The target is a DUF1028 domain-containing protein from Enterobacteriaceae.

Target sequence: MTFSIVARCTTTGAIGAATATAGPAVGALVLHGASLAGAIATQAMTNPVAGLKATQWLQQGINARACLQMMLDEDEGRDLRQWIVIDSQGQSVDWTGGCCLPWCGSLSEENLAIAGNMLAGEQVIQAALLQIVGGDKLIIPFC

Starting minibinder sequence: DDLERQALPFLRLILRLVALALGEEVEGPEPEFDPDDDDGIRIRAIFSAPDEEDGESFDFSVEVFARRQ

Predicted structure:
Amino acid sequence: MTFSIVARCTTTGAIGAATATAGPAVGALVLHGASLAGAIATQAMTNPVAGLKATQWLQQGINARACLQMMLDEDEGRDLRQWIVIDSQGQSVDWTGGCCLPWCGSLSEENLAIAGNMLAGEQVIQAALLQIVGGDKLIIPFC
Amino acid sequence: DDLERQALPFLRLILRLVALALGEEVEGPEPEFDPDDDDGIRIRAIFSAPDEEDGESFDFSVEVFARRQ
Repeated sequence: MTFSIVARCTTTGAIGAATATAGPAVGALVLHGASLAGAIATQAMTNPVAGLKATQWLQQGINARACLQMMLDEDEGRDLRQWIVIDSQGQSVDWTGGCCLPWCGSLSEENLAIAGNMLAGEQVIQAALLQIVGGDKLIIPFC
Repeated sequence: DDLERQALPFLRLILRLVALALGEEVEGPEPEFDPDDDDGIRIRAIFSAPDEEDGESFDFSVEVFARRQ
């Protein structure tokens, strides 16, 4: 089970990321990010090299969608991966490979992306969205 | 300091979602902060989720970061 969130505060530009994973120490390989650039979560069959490269691309000003496309283009194992990416402008993207273990899914919205695999059901992702999107606003805890 | 205060609600959100997914409370040590991180503040902790009927528990790794402005 792995569950991750990346988000951006529209007021301060702060980038936040969080992950919870069952098992030892693998969570430290999930989250990548840099100040004023963005954040990435790489999970399921984690690809830390892709996370490091995407961080560099974000720091160079490459947007989240382009970063994800380059990650997918380079990675022959992409069907085993799950990724979320958010950039400094709040563009977010997500990828859940077809070989990810169920329940798995991801979503992305302006200033927010959420992903999970091996979850009990889609209600975990839905609950995360409800906690962050209060009515018609994003309620980001670090904002 | 201010970033630490801002990141803790994010950690609490994650723990609440984990508890919801498991149907049980999550316990663990006080999280440690990394004050030498030039890119911001990271909170890393290992929490135990109870499945104590068999004397088993399993660990969750939780990591949260936020960028200092």

Each binding outcome here is judged from a predicted structure, so both are computed rather than measured.

The first design combines Q6M, I46H and S61H, and it ranks level with the starting binder, which remains the baseline. In the binder's first helix, M6 keeps the glutamine's contact with target F142 and adds A14. H46, in the first strand, only grazes target A25. In the second strand, H61 gives up the serine's hydrogen bonds to the backbone of target T21, G23 and A25 and rests on G27 instead. The added packing may offset the lost bonds.

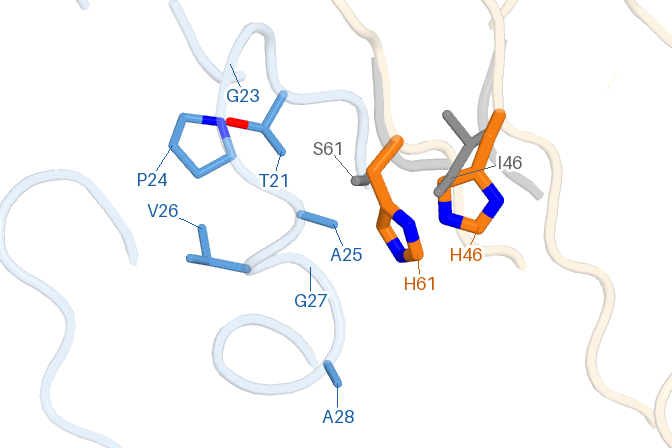
S61H and I46H near target T21, G23, A25 and G27, with old side chains in gray, new ones in orange and target residues in blue. These views use one predicted model apiece and draw its polar contacts as dashes; the text goes by what most predictions agree on, which may be fewer bonds.

With Q6M, F10I, I14L and E63V, the design ranks worse and is dropped. It has no reliably predicted placement on the target, so only the old contacts can be read. Binder F10 lies across target G16, A17, A18, P141 and F142, I14 touches A18, and E63 pairs with the backbone of T19. Shrinking F10 to isoleucine, which branches close to the backbone, could unsettle this patch, but no single substitution can be blamed.

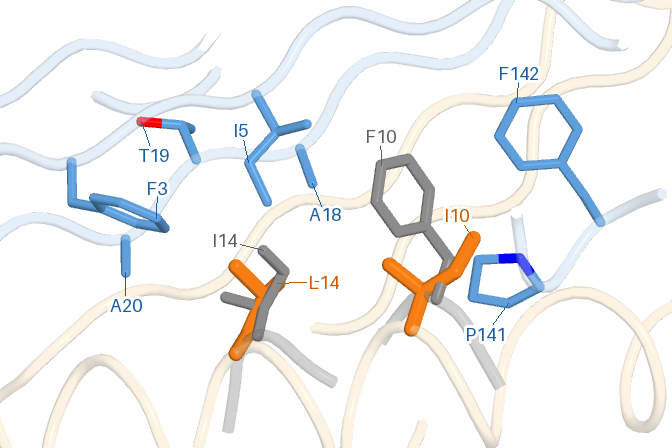
F10I and I14L with target F3, A18, P141 and F142.

D1H, S61F and E63D together leave the ranking about where it was, and the baseline stands. Binder position 1 stays clear of the target. F61 preserves the backbone bond to target T21 and spreads its ring over P24, G27 and A28, while neighboring D59 loses its bond to G23. D63 holds target T19 and L31 as the glutamate does. Backbone pairing does not use the side chain, which may explain this strand's tolerance.

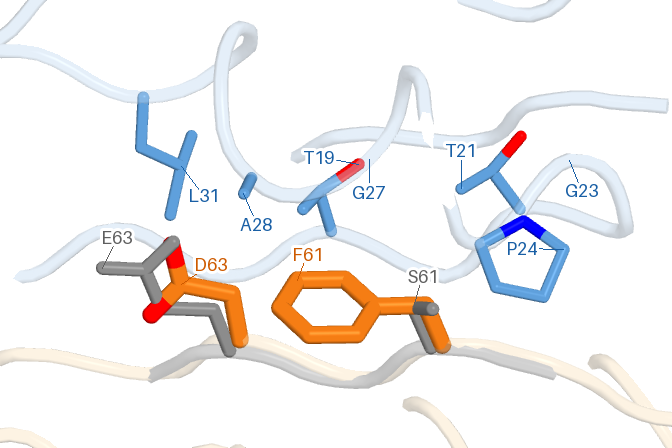
S61F and E63D beside target T19, T21, P24, G27 and L31.

The next design carries P9R, A21R and R42L. The calculation shows no preference for it, so none is kept. In the binder helix, R9 trades the proline's packing on target P141 for packing and a hydrogen bond at C143. R21 only brushes target M1 and A120, whereas the alanine sits against V124. Position 42 makes no lasting contact with either side chain. The long arginines seem to move contacts around with no net gain.

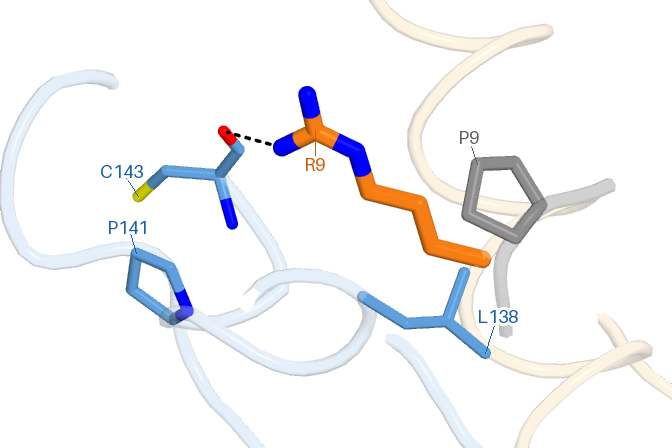
P9R near target L138, P141 and C143.

Combining L13N, S57E and R67Y gives a design that ranks better and becomes the baseline. In the helix, L13 packs on target Q131, I132 and P141, whereas N13 hydrogen-bonds to the backbone of K137 and L138. An amide suits such exposed loop backbone. Near the end of the second strand, Y67 keeps the backbone pairing with target I15 and extends the contact at S35 to G33 and A34, small residues that leave room for a ring. E57 makes no steady contact. Either interface change could contribute to the gain.

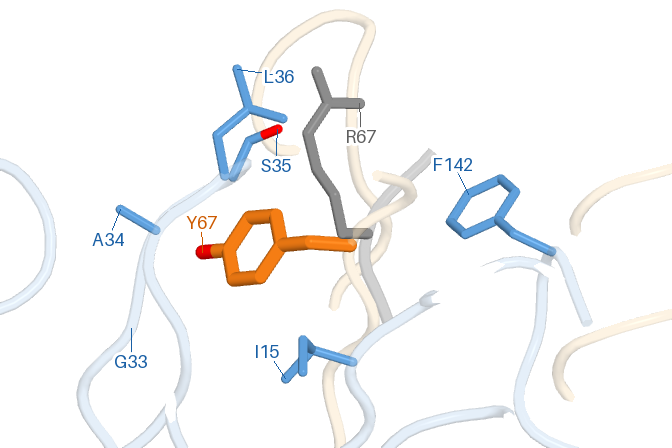
R67Y with target I15, G33, A34 and S35.

A21N, made alone, ranks higher and is carried forward. At this end of the binder helix, alanine reaches only target V124. Asparagine keeps that contact, adds M1 and L119, and hydrogen-bonds to the backbone of A120. Binder F10 also regains a contact with target A18 that it lost in the previous design. The likely lesson is one of fit: a short amide can both pack and bond here, where the longer arginine hardly engages.

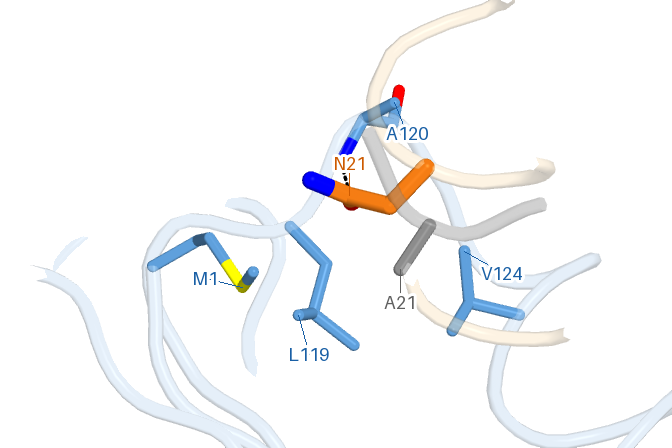
A21N among target M1, L119, A120 and V124.

The calculation favors the next design, with S61Q, F65V, A66V and R68K, and all four enter the baseline. Q61 keeps the backbone bond to target T21 but loses the bond to G23. V65 still pairs with target A17 but gives up the ring's packing on L31, H32 and A39. V66 touches target F142 and no longer P141, and K68 keeps the bond to S35 while leaving F142. Elsewhere, binder F10 recovers target F142 and D39 bonds to S35. With so much packing lost, the contacts do not readily explain the gain. Valine's preference for strands may help steady the pairing edge.

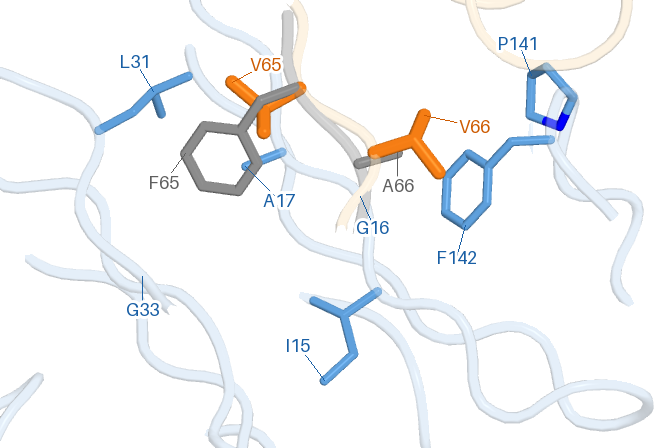
F65V and A66V near target A17, L31, P141 and F142.

E63D on its own ranks about the same and is set aside. The shorter acid maintains the backbone bond to target T19 but no longer reaches L31, suggesting that this side-chain contact adds little.

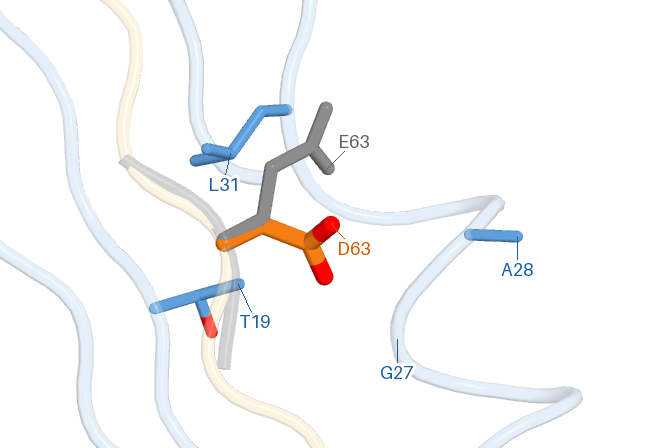
E63D with target T19, G27, A28 and L31.

A design with P9F, F10Y, N21F and Q69W ranks lower, so the baseline stays. F9 gains packing on target I140 and P141, and at the binder's tip W69 shifts from target G13 to T12 while keeping A14. Y10 retains target A17 and A18 but loses G16, P141 and F142, perhaps because its hydroxyl fits poorly in this nonpolar patch. F21 touches only target V124, forfeiting L119 and the bond to A120. The losses at 10 and 21 are both plausible causes.

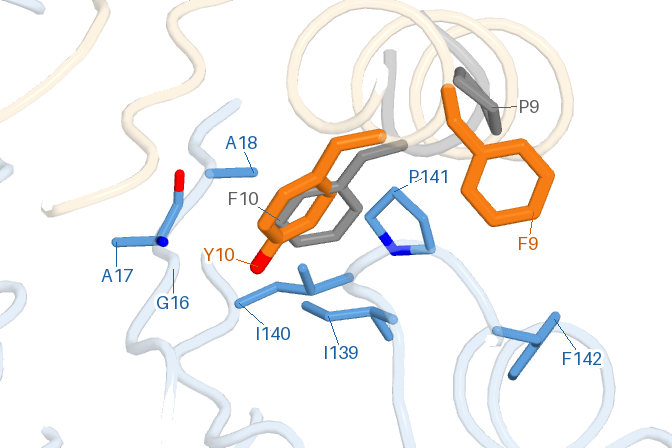
F10Y and P9F with target G16, A17, A18, P141 and F142.

F10L, Y67F and K68R make no appreciable difference to the ranking and are not adopted. L10 covers most of the phenylalanine's patch, missing only target G16, so a nonpolar side chain may suffice without a ring. F67 still packs on target I15, G33 and A34, although it lacks the hydroxyl to bond with G33. R68 makes the same backbone bond to target S35 as lysine.

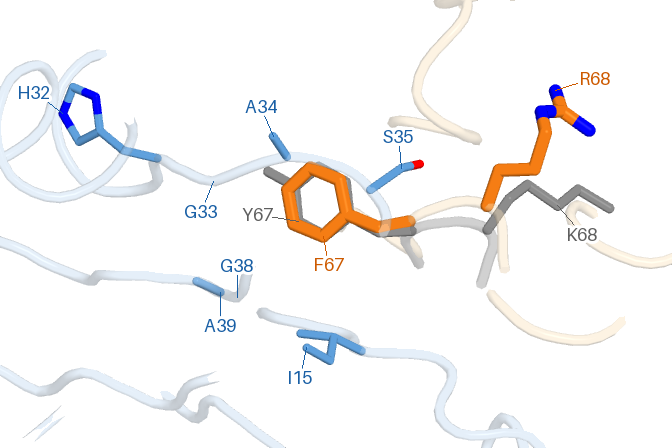
Y67F and K68R beside target I15, G33, A34 and S35.

The design bearing R5N, F10Y and D39N is disfavored by the calculation and discarded. N5 loses the arginine's faint contact with target P141. Y10 leaves target G16, A17 and A18 entirely and lies along the loop from L138 to P141. In a binder loop, N39 loses the bond to target S35 and only skims that region. Tyrosine at 10 again covers just part of the original patch, which casts suspicion on it, although it is never tested alone.

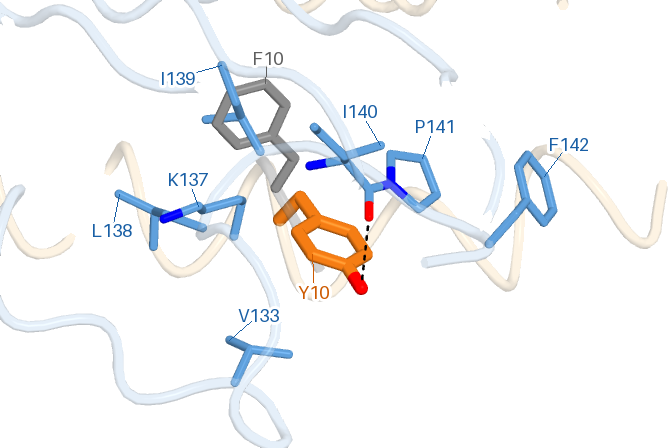
F10Y near target L138, I139, I140 and P141.

With F33I, Y67F and Q69N, the ranking holds steady, and so does the baseline. Binder loop position 33 stays away from the target. F67 again keeps its packing without the bond to target G33, which suggests the hydroxyl is dispensable. N69 exchanges contact with target G13 for a hydrogen bond to the backbone of T12 and still touches A14.

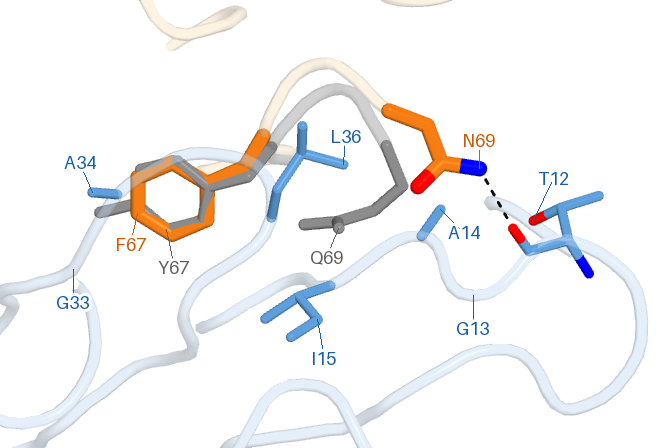
Y67F and Q69N with target T12, A14, I15 and G33.

E63Y, V65L and Q69F yield a design that ranks worse and is not kept. The backbone bonds to target T19 and A17 survive. Y63 moves off target L31 onto T19, G27 and A28, L65 takes up L31, and F69 swaps A14 for L36. Binder D39 loses its bond to target S35. That loss may matter, as may leucine's weaker strand preference, but the contacts point to no clear cause.

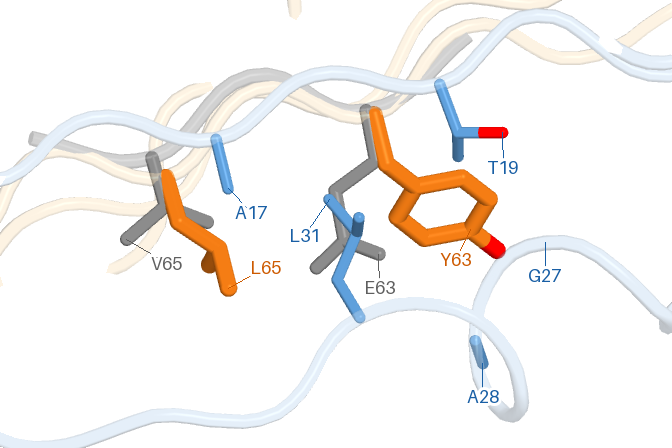
E63Y and V65L near target A17, T19, G27, A28 and L31.

The design with P9A, E24T and F60H ranks higher and takes over as the baseline. A9 packs on target P141, which the proline only grazes. T24 sits in a loop without steady target contact, and H60 rests on target A22 just as phenylalanine does. Binder N13 and L17 now reach target I139, and V64 packs on A18. Alanine restores a backbone hydrogen-bond donor that proline lacks, so a more regular helix may seat better, though the three substitutions cannot be separated.

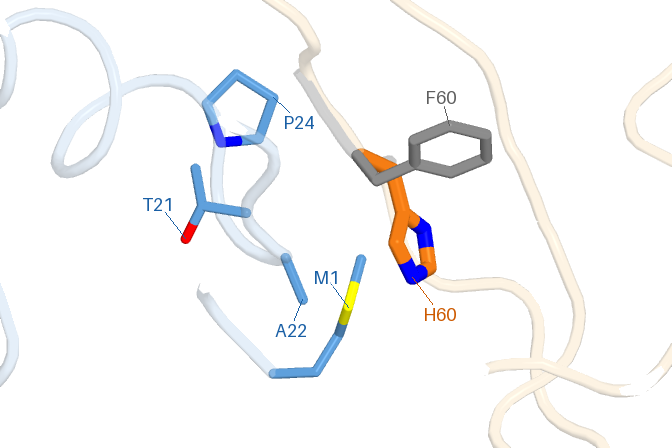
F60H with target M1, T21, A22 and P24.

G28I, E63D and Q69N produce a near tie with the baseline and are left out. Binder loop position 28 makes no steady contact. D63 keeps its backbone bond while shifting from target L31 to T19 and G27. N69 preserves the glutamine's bond to target T12 and its contact with A14. Both sites appear to accept a shorter side chain of the same chemistry.

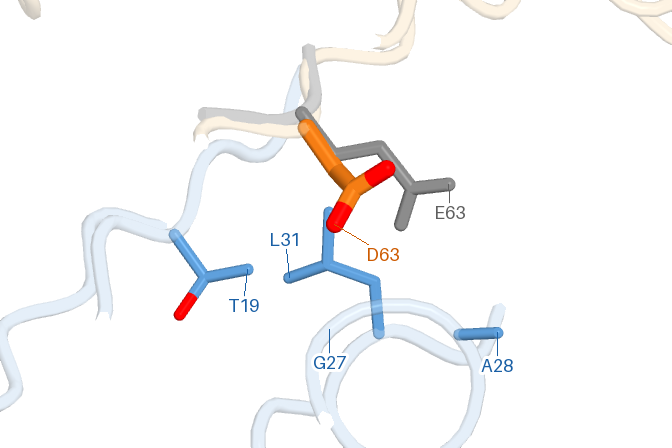
E63D beside target T19, G27, A28 and L31.

A design with F10L, N13L, E63D and Y67R is neither favored nor disfavored, leaving the baseline in place. L10 touches only target G16 and F142, while binder I14 gains T19 and A20. L13 replaces the bond to target L138 with packing on I5 and I132. D63 keeps the glutamate's contacts. R67 still pairs with target I15 and packs along G33 to S35, without the side-chain bond to G33. Positions 13 and 67 revert to their starting residues here with no clear cost, so the benefit of N13 and Y67 may depend on their surroundings.

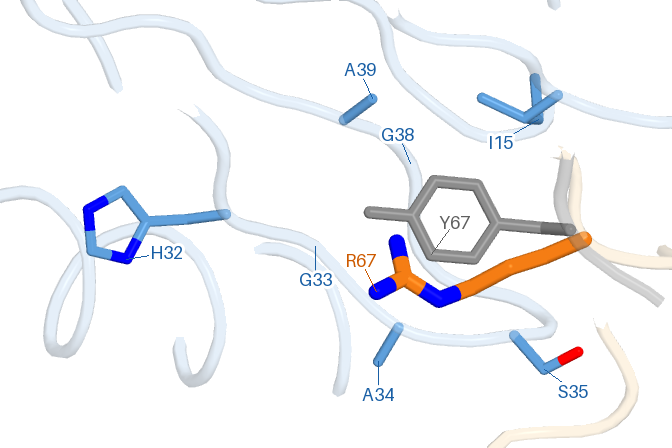
Y67R with target I15, G33, A34 and S35.

The best design overall ranks far above the start and has a confidently predicted interface. It carries P9A, L13N, A21N, E24T, S57E, F60H, S61Q, F65V, A66V, R67Y and R68K.

Final sequence: DDLERQALAFLRNILRLVALNLGTEVEGPEPEFDPDDDDGIRIRAIFSAPDEEDGEEFDHQVEVVVYKQ

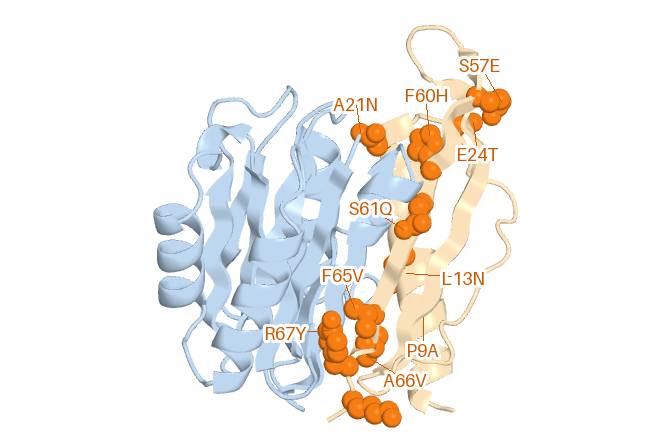
The whole final complex, with the target in pale blue, the binder in pale orange and side chains that differ from the start as orange spheres.

Against this target, the predictions favor a binder that pairs a strand with the target's edge and lays a helix beside it. Binder positions 59, 61, 63, 65 and 67 bond to the backbone of target G23, T21, T19, A17 and I15. Their side chains have some freedom: an acid of either length serves at 63, and tyrosine or phenylalanine at 67. The best design has valines at 62, 64, 65 and 66, with D39 and K68 bonding to target S35.

On the helix, the predictions favor a nonpolar side chain at 10, with phenylalanine bridging target G16 to A18 and the loop around P141, and leucine tolerated. I14, L17 and V18 cover target F3, while A9 and N13 meet the target loop from L138 to P141. The best-supported single gain is asparagine at 21, which packs on target M1, L119 and V124 and bonds to A120.

The choices to avoid, all seen only in combinations that rank lower, are tyrosine or isoleucine at 10, phenylalanine at 21, asparagine at 39, and bulky aromatics at 63 and 69.